# Side-chain replacements in a minibinder against the NUDIX enzyme YjhB

The surface that this binder covers on its target, the ADP-ribose pyrophosphatase YjhB from Actinomycetes, is built from several strands, the loops beside them and part of a helix. It mixes glutamates and arginines with aromatic side chains and a glycine-rich turn. The binder is a helical protein of 87 residues. All structures and binding changes described here are computed predictions, and none comes from an experiment.

Target sequence: MTDSAPPIPRIGARVLLIDPVGRVLLIHEHFDYFGQERRTHWITPGGGVEADETLQQAAAREVFEETGIVVEVAALAPVHQSRRIWSGGGNVYDQVDHFFVVTLDAAPAVVAASPTPAEVEAVIGYRWWSAAELSATQERLLPPDIADLLAGINSEAASNQVT

Starting binder sequence: MEYTPEERRLRRRLARRLREMGPPQLRRAREEAEALGERPSEVYGQLSASSLRILIKGIERAGLSAEEVLAAAVRLVERQRARRARQ

Predicted structure:
């Protein structure tokens, strides 16, 4: 009873971009690029890691590609990992996403549309979210625990001011 | 015939993602392309950087099969051609 091929490993790098008041930037996207459903989600900037780059290099690249925001690789601090097994198109994937955090010195205007027009059909918009807003929303959030992640990061920052 | 650095990077990433799907899927996609009078490499070679990003996201986030990637690529090429014809 030999199973199908082993799951395809996928490694992703994603970023919690945090503004000076503790909000995180999420991207509003259609999930279905090719016409089956009109489901949407709010997702952290990020994507797959390419050959010959580190996780932080992939994170910075994806942030720039998707938001136009330039972040320094050295400023990206690891904060979380998630893993899931999932299927699509007759393939099974073993996905690990690595999350990094960076706090921006200013609240940038959301860069008007990603500088990559390729996402016009998929990308609906951008929004800075507070932890309270994330906890209250009925919208689909990725990662699903983003509210707790953000609250934890913000609590740690407040503690560091005491020391 | 010359691709920008960005286009070369995206084409390598697409090729890697397709290879991960394995030979049976790639054979089925090639057979479907041949039925349409196409070759997959020639279809993918016509894609703009924006279309390449769309396909790669479809694979990485929605889990498209090789056949679905090819079908989407054909439609994207047709959209690119239609836009140029209107100009």
């Amino acid at each position: 009873m030999t199973d199908s091929a082993p799951p395809i490993p996928r490694i992703g790098a994603r970023v919690l971009l945090i503004d000076p008041v503790g909000r995180v930037l999420l991207i509003h996207e259609h999930f279905d690029y090719f016409g089956q459903e009109r489901r949407t989600h709010w997702i952290t900037p990020g994507g797959g890691v390419e050959a010959d780059e580190t996780l932080q290099q992939a994170a910075a690249r994806e942030v720039f590609e998707e938001t136009g925001i330039v972040v320094e690789v050295a400023a990206l601090a690891p904060v979380h990992q998630s893993r899931r097994i999932w299927s699509g198109g007759g393939n099974v994937y073993d996905q690990v996403d690595h999350f990094f955090v960076v706090t921006l010195d200013a609240a940038p205007a959301v860069v008007a549309a990603s500088p990559t027009p390729a996402e016009v059909e998929a990308v609906i918009g951008y929004r800075w979210w507070s932890a309270a807003e994330l906890s209250a929303t009925q919208e689909r959030l990725l990662p699903p625990d983003i509210a707790d992640l953000l609250a934890g990061i913000n609590s740690e920052a407040a503690s560091n001011q005491v020391t | 015939m010359e691709y920008t650095p960005e286009e070369r990077r995206l084409r390598r990433r697409l090729a890697r993602r397709l290879r991960e799907m394995g030979p049976p899927q790639l054979r089925r996609a090639r057979e479907e392309a041949e039925a349409l009078g196409e070759r997959p490499s020639e279809v993918y070679g016509q894609l703009s950087a924006s279309s390449l990003r769309i396909l790669i996201k479809g694979i990485e986030r929605a889990g498209l099969s090789a056949e679905e990637v090819l079908a989407a690529a054909v439609r994207l090429v047709e959209r690119q051609r239609a836009r140029r014809a209107r100009q």

In the starting model, the binder's helix 1 forms salt bridges with target residues including R10, E50 and E62. Helix 2 and the loop after helix 4 meet the target around G89. Helix 4 reaches the target's E29, Y33, F34 and E66, while helix 5 touches F34 and E121. Each variant carries one replacement and is compared with its parent, the best design up to that point.

## Beside the target's aromatic residues

The first variant changes A to G at position 72, in helix 5, which probably leaves the binder holding the target about as tightly as before. The alanine's methyl group rests against the target's F34. Glycine only grazes that ring, but the binder's R75 now lies against it. The methyl seems to contribute little, or its neighbor makes up for the loss. The parent is kept.

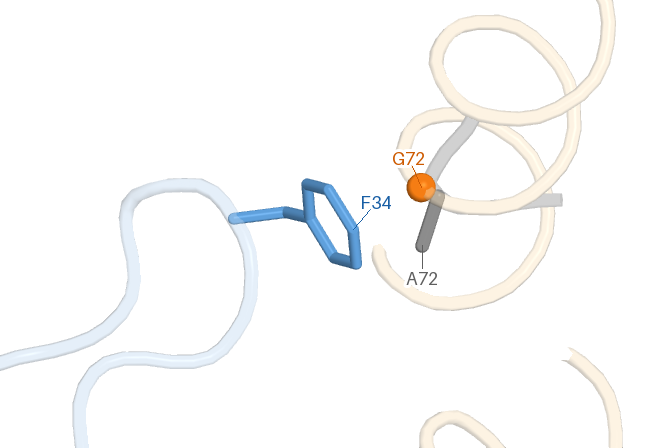
A to G at position 72 beside the target's F34, with the old side chain in gray, the new one in orange and target residues in blue. Throughout, dashed lines are the polar contacts of just the one model drawn; some don't hold up in repeat predictions, and the text doesn't count them.

Following the replacement of I with D at position 59, in helix 4, the target is expected to be bound far worse than by the parent. The isoleucine only brushes the target's R10, W86 and Y93, yet with aspartate the model finds no reliable arrangement of the complex. Such light contacts do not explain so large a loss. One possibility is that isoleucine supports the binder's own fold, which a short, charged side chain would upset.

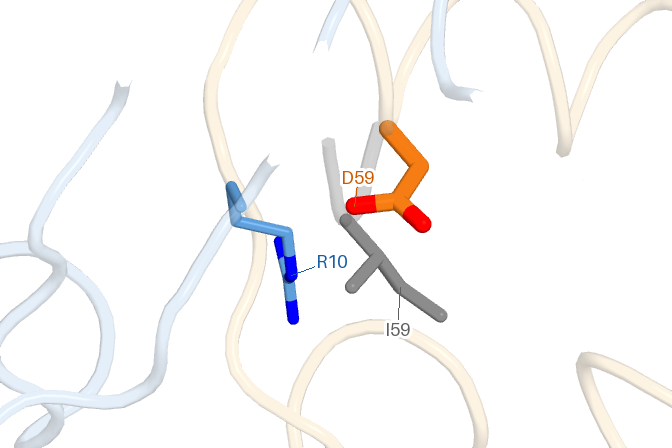
I to D at position 59 near the target's R10, with the variant superimposed on the parent's pose.

## Around the target's G89 and N91

After a change of M to L at position 21, in helix 1, predicted binding is worse than that of the parent. Methionine lightly touches the target's N91, and leucine touches N91 and Y93 just as lightly. The larger differences lie elsewhere: the binder's Q25 loses its hydrogen bonds to the target's G89 and N91, and its K57 leaves the target's Y33. A new hydrogen bond from the binder's E68 to the target's Q36 evidently does not compensate. Branched leucine may fit less easily here than flexible methionine.

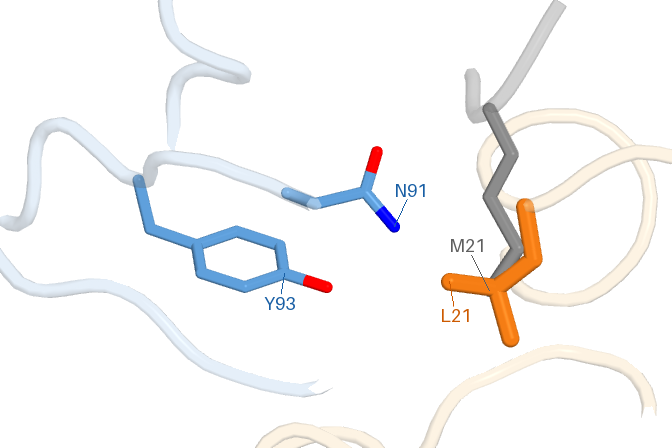
M to L at position 21, shown with the target's N91 and Y93.

Upon replacement of Q with K at position 25, in helix 2, the complex is predicted to form less readily. The glutamine hydrogen-bonds to the target's N91 and to the backbone of G89. Lysine makes no lasting contact, and the binder's L64 also slips off the target's F34. An amide can both donate and accept hydrogen bonds, which probably suits this uncharged, polar patch better than a longer side chain that can only donate.

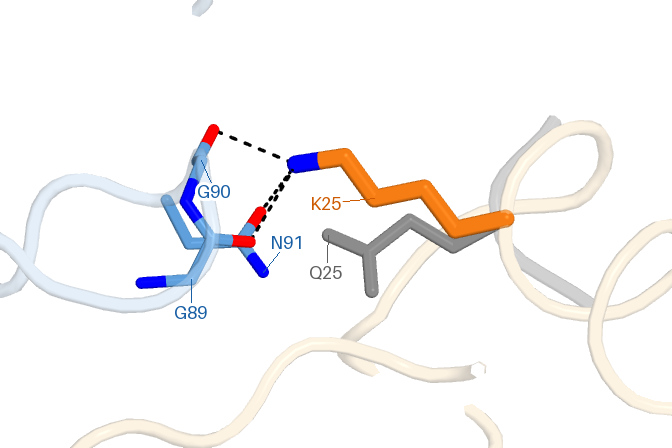
Q to K at position 25, shown with the target's G89, G90 and N91.

Changing G to S at position 63, in the loop after helix 4, probably leaves the binder holding the target far less tightly. The glycine's backbone forms a hydrogen bond with the backbone of the target's G89, whereas the serine variant cannot be placed on the target with confidence. Glycine permits close approaches and backbone angles that other residues find difficult, and this loop may depend on either. The starting design remains the parent.

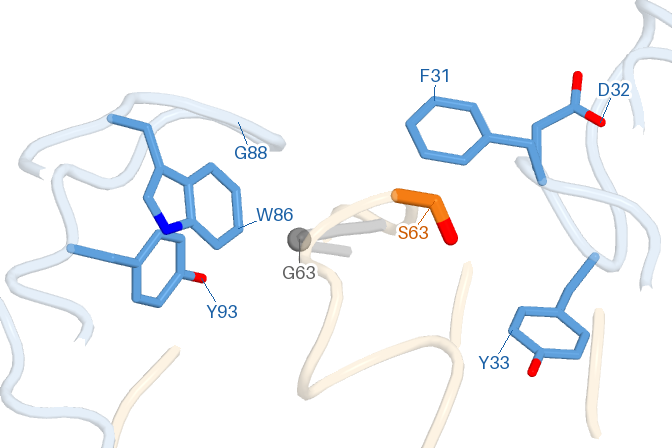
G to S at position 63, shown with the target's F31, D32, Y33, W86, G88 and Y93.

## Helix 4 against the target's Y33

Following the replacement of I with F at position 54, the target is expected to be bound better than by the parent. Isoleucine lies against the target's F34 and A118. Phenylalanine instead meets Y33, V120 and A122, and its backbone forms a hydrogen bond to Y33.

The neighboring contacts rearrange too. The binder's G58 gains a backbone hydrogen bond to the target's Y33, L64 moves from F34 to Y33, and K57 gives up its contact with Y33. The binder's R61 now lies against the target's F31. The large ring plausibly fills this hydrophobic patch more fully and helps seat Y33 against the helix. This variant becomes the parent, and F54 is carried forward.

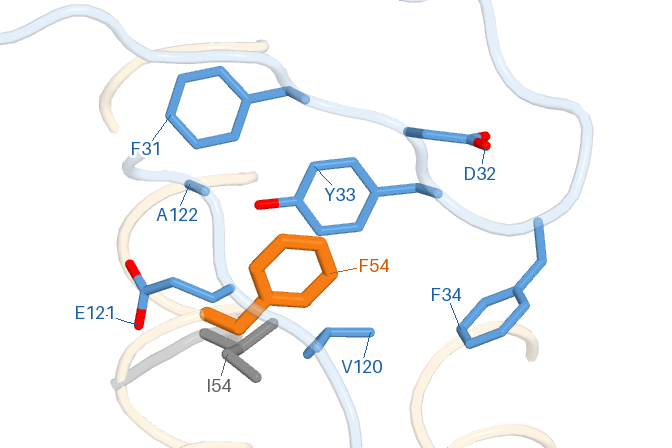
I to F at position 54, shown with the target's F31 to F34 and V120 to A122.

With G changed to A at position 58, one helical turn along, modelled binding is worse than that of the new parent. The added methyl touches the target's Y33, but the backbone hydrogen bonds to Y33 from binder positions 58 and 54 both disappear. Contacts gained elsewhere, from the binder's R13 to the target's G48 and from R53 to S114, do not make up the difference. Although alanine usually stabilizes a helix, here it seems to occupy space that the tyrosine needs.

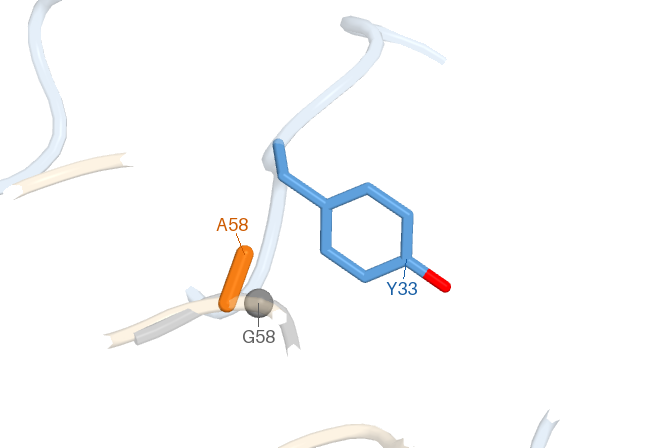
G to A at position 58, next to the target's Y33.

Upon replacement of F with R at position 54, the complex is predicted to form far less readily. Arginine still reaches the target's Y33, V120 and A122, and even adds a contact with F34 and a hydrogen bond to the V120 backbone. However, the backbone hydrogen bonds to Y33 from positions 54 and 58 are lost, and the binder's L64 returns from Y33 to F34. Placing a charge among nonpolar groups is probably costly, so touching more residues need not mean a better fit.

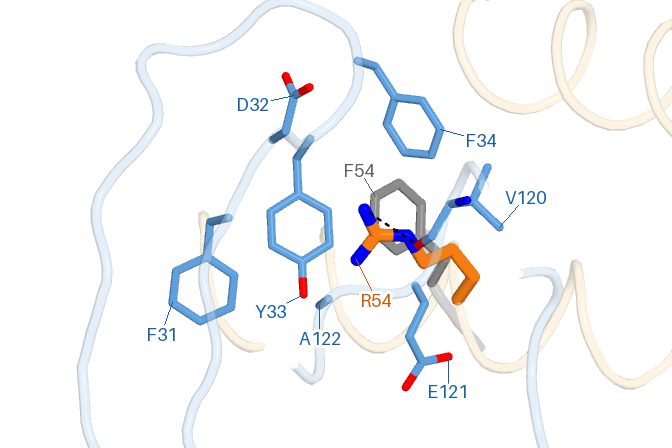
F to R at position 54, shown with the target's F31 to F34 and V120 to A122.

## The rim of the interface

Changing E to A at position 68, in helix 5, probably leaves the binder holding the target just about as tightly. Glutamate skims the target's Q36, and alanine settles against it. The binder's R53 and F54 pick up contacts with the target's S114 and P117, while its L76 loses one with V120. These shifts appear to balance, suggesting that the negative charge is dispensable. The parent stays as it is.

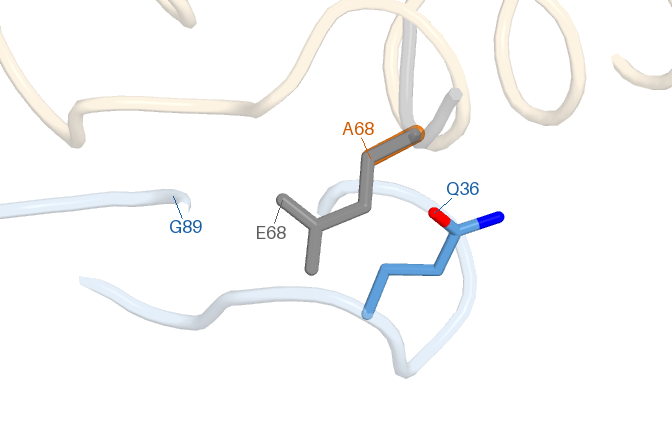
E to A at position 68, shown with the target's Q36 and G89.

Following the replacement of S with H at position 48, in a binder loop, the target is expected to be bound worse than by the parent. Neither residue keeps a consistent contact with the target, so local contacts offer no explanation. The binder's Q25 does lose its hydrogen bonds to the target's G89 and N91, which hints that the bulkier histidine acts indirectly, through the binder's shape or position.

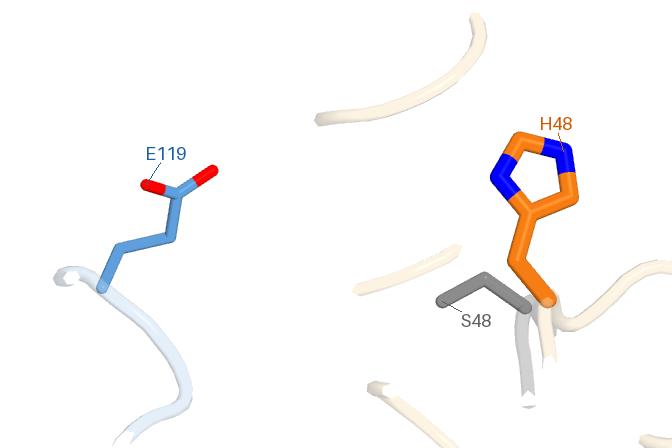
S to H at position 48, shown with the target's E119.

## The target-facing side of helix 4

After a change of F to H at position 54, predicted binding is far worse than that of the parent. Histidine keeps contact with the target's Y33 and V120 and adds F31, but it no longer lies against A122. The backbone hydrogen bonds to Y33 from positions 54 and 58 vanish, as does the bond from the binder's Q25 to the target's N91. A ring alone is apparently not enough. The four residues tried here suggest that the site favors nonpolar character, with large phenylalanine fitting better than isoleucine.

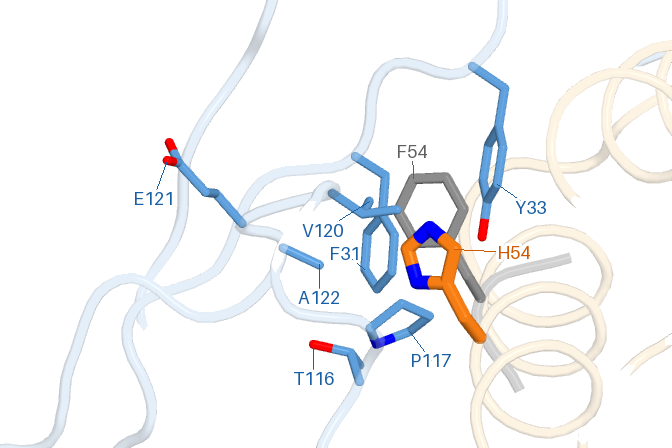
F to H at position 54, shown with target residues including F31, Y33, V120 and A122.

Upon replacement of K with N at position 57, the complex is predicted to form far less readily. Lysine lies along the target's F31 and forms salt bridges with E29 and E66. With asparagine, no trustworthy model of the complex emerges. The shorter, neutral side chain presumably lacks both the reach and the charge to engage these glutamates.

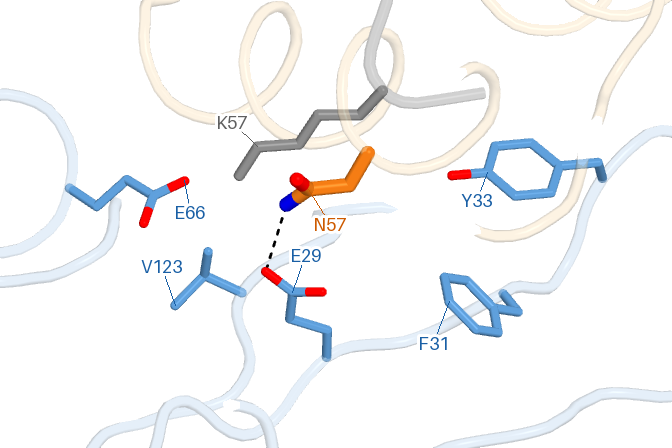
K to N at position 57, shown with target residues including E29, F31 and E66.

Changing R to D at position 61 probably leaves the binder holding the target far less tightly. The arginine pairs with the same target glutamates, E29 and E66, hydrogen-bonds to the G46 backbone and rests on F31, despite the like charge of the target's R14 nearby. Aspartate keeps only the F31 contact and puts a negative charge close to E29. Attraction seems to have turned into repulsion.

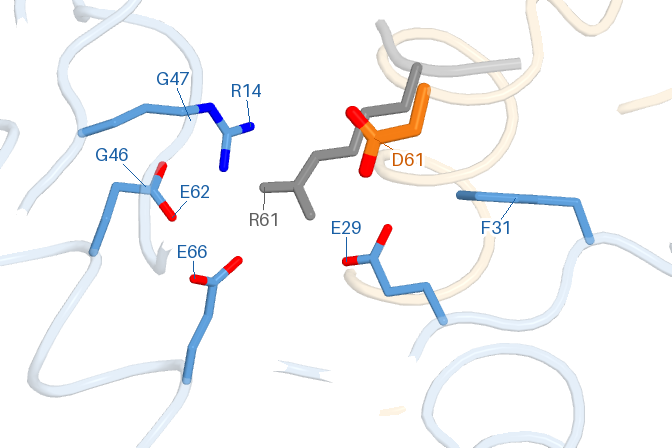
R to D at binder position 61, shown with target residues including R14, E29, F31, G46 and E66.

## On either side of the contact with G89

Following the replacement of Q with P at position 25, the target is expected to be bound worse than by the parent. Like lysine before it, proline has no stable contact with the target and gives up the hydrogen bonds to G89 and N91. Two very different side chains share this loss, which points to the glutamine's amide as the useful feature.

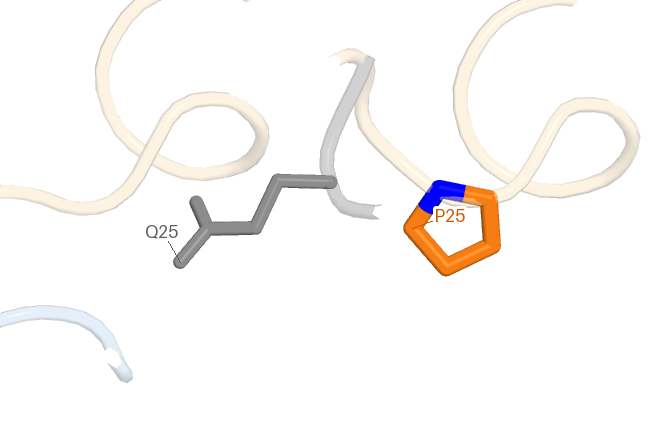
Q to P at position 25, with the parent superimposed on the variant's pose and no target residue near enough to be drawn.

With A changed to V at position 62, in the last turn of helix 4, modelled binding is better than that of the parent. Alanine only grazes the target's Y33, whereas valine sits against F31 and R39. Its extra methyl groups probably fill space that alanine leaves empty. This replacement is kept.

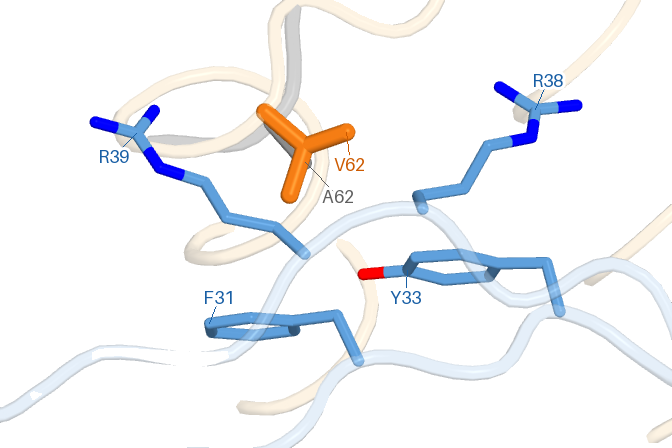
A to V at position 62, shown with the target's F31, Y33, R38 and R39.

## What this surface asks of a binder

The best design combines I to F at position 54 with A to V at position 62. It is predicted to bind far better than the starting design, and its interface is modelled with confidence.

Final binder sequence: MEYTPEERRLRRRLARRLREMGPPQLRRAREEAEALGERPSEVYGQLSASSLRFLIKGIERVGLSAEEVLAAAVRLVERQRARRARQ

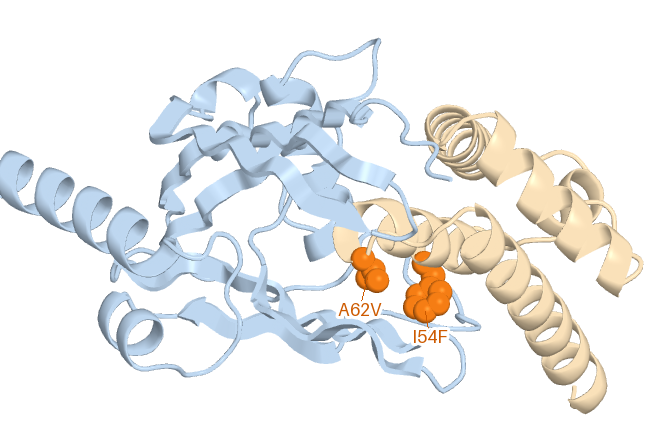
The whole final complex, with the target in pale blue, the binder in pale orange and the side chains that differ from the start as orange spheres.

The predictions favor a binder anchored by helix 4. They call for a large nonpolar ring at position 54 against the target's Y33, V120 and A122, and a modest hydrophobic side chain such as valine at 62 against F31 and R39. Positions 57 and 61 do well with long, positive side chains directed at the target's acidic patch of E29 and E66. Glycine is favored at 58 and 63, where the binder's backbone bonds to the target's Y33 and G89, and glutamine at 25 for its bonds to G89 and N91. Helix 1's salt bridges persist, though the residues forming them are untested, and positions 68 and 72 tolerate smaller residues.

The same predictions argue against polar or charged residues at 54, a short neutral residue at 57, a negative charge at 59 or 61, and even a small side chain at 58 or 63. Positions with little or no target contact also call for care, since leucine at 21 and histidine at 48 both weaken predicted binding and coincide with the loss of Q25's hydrogen bonds.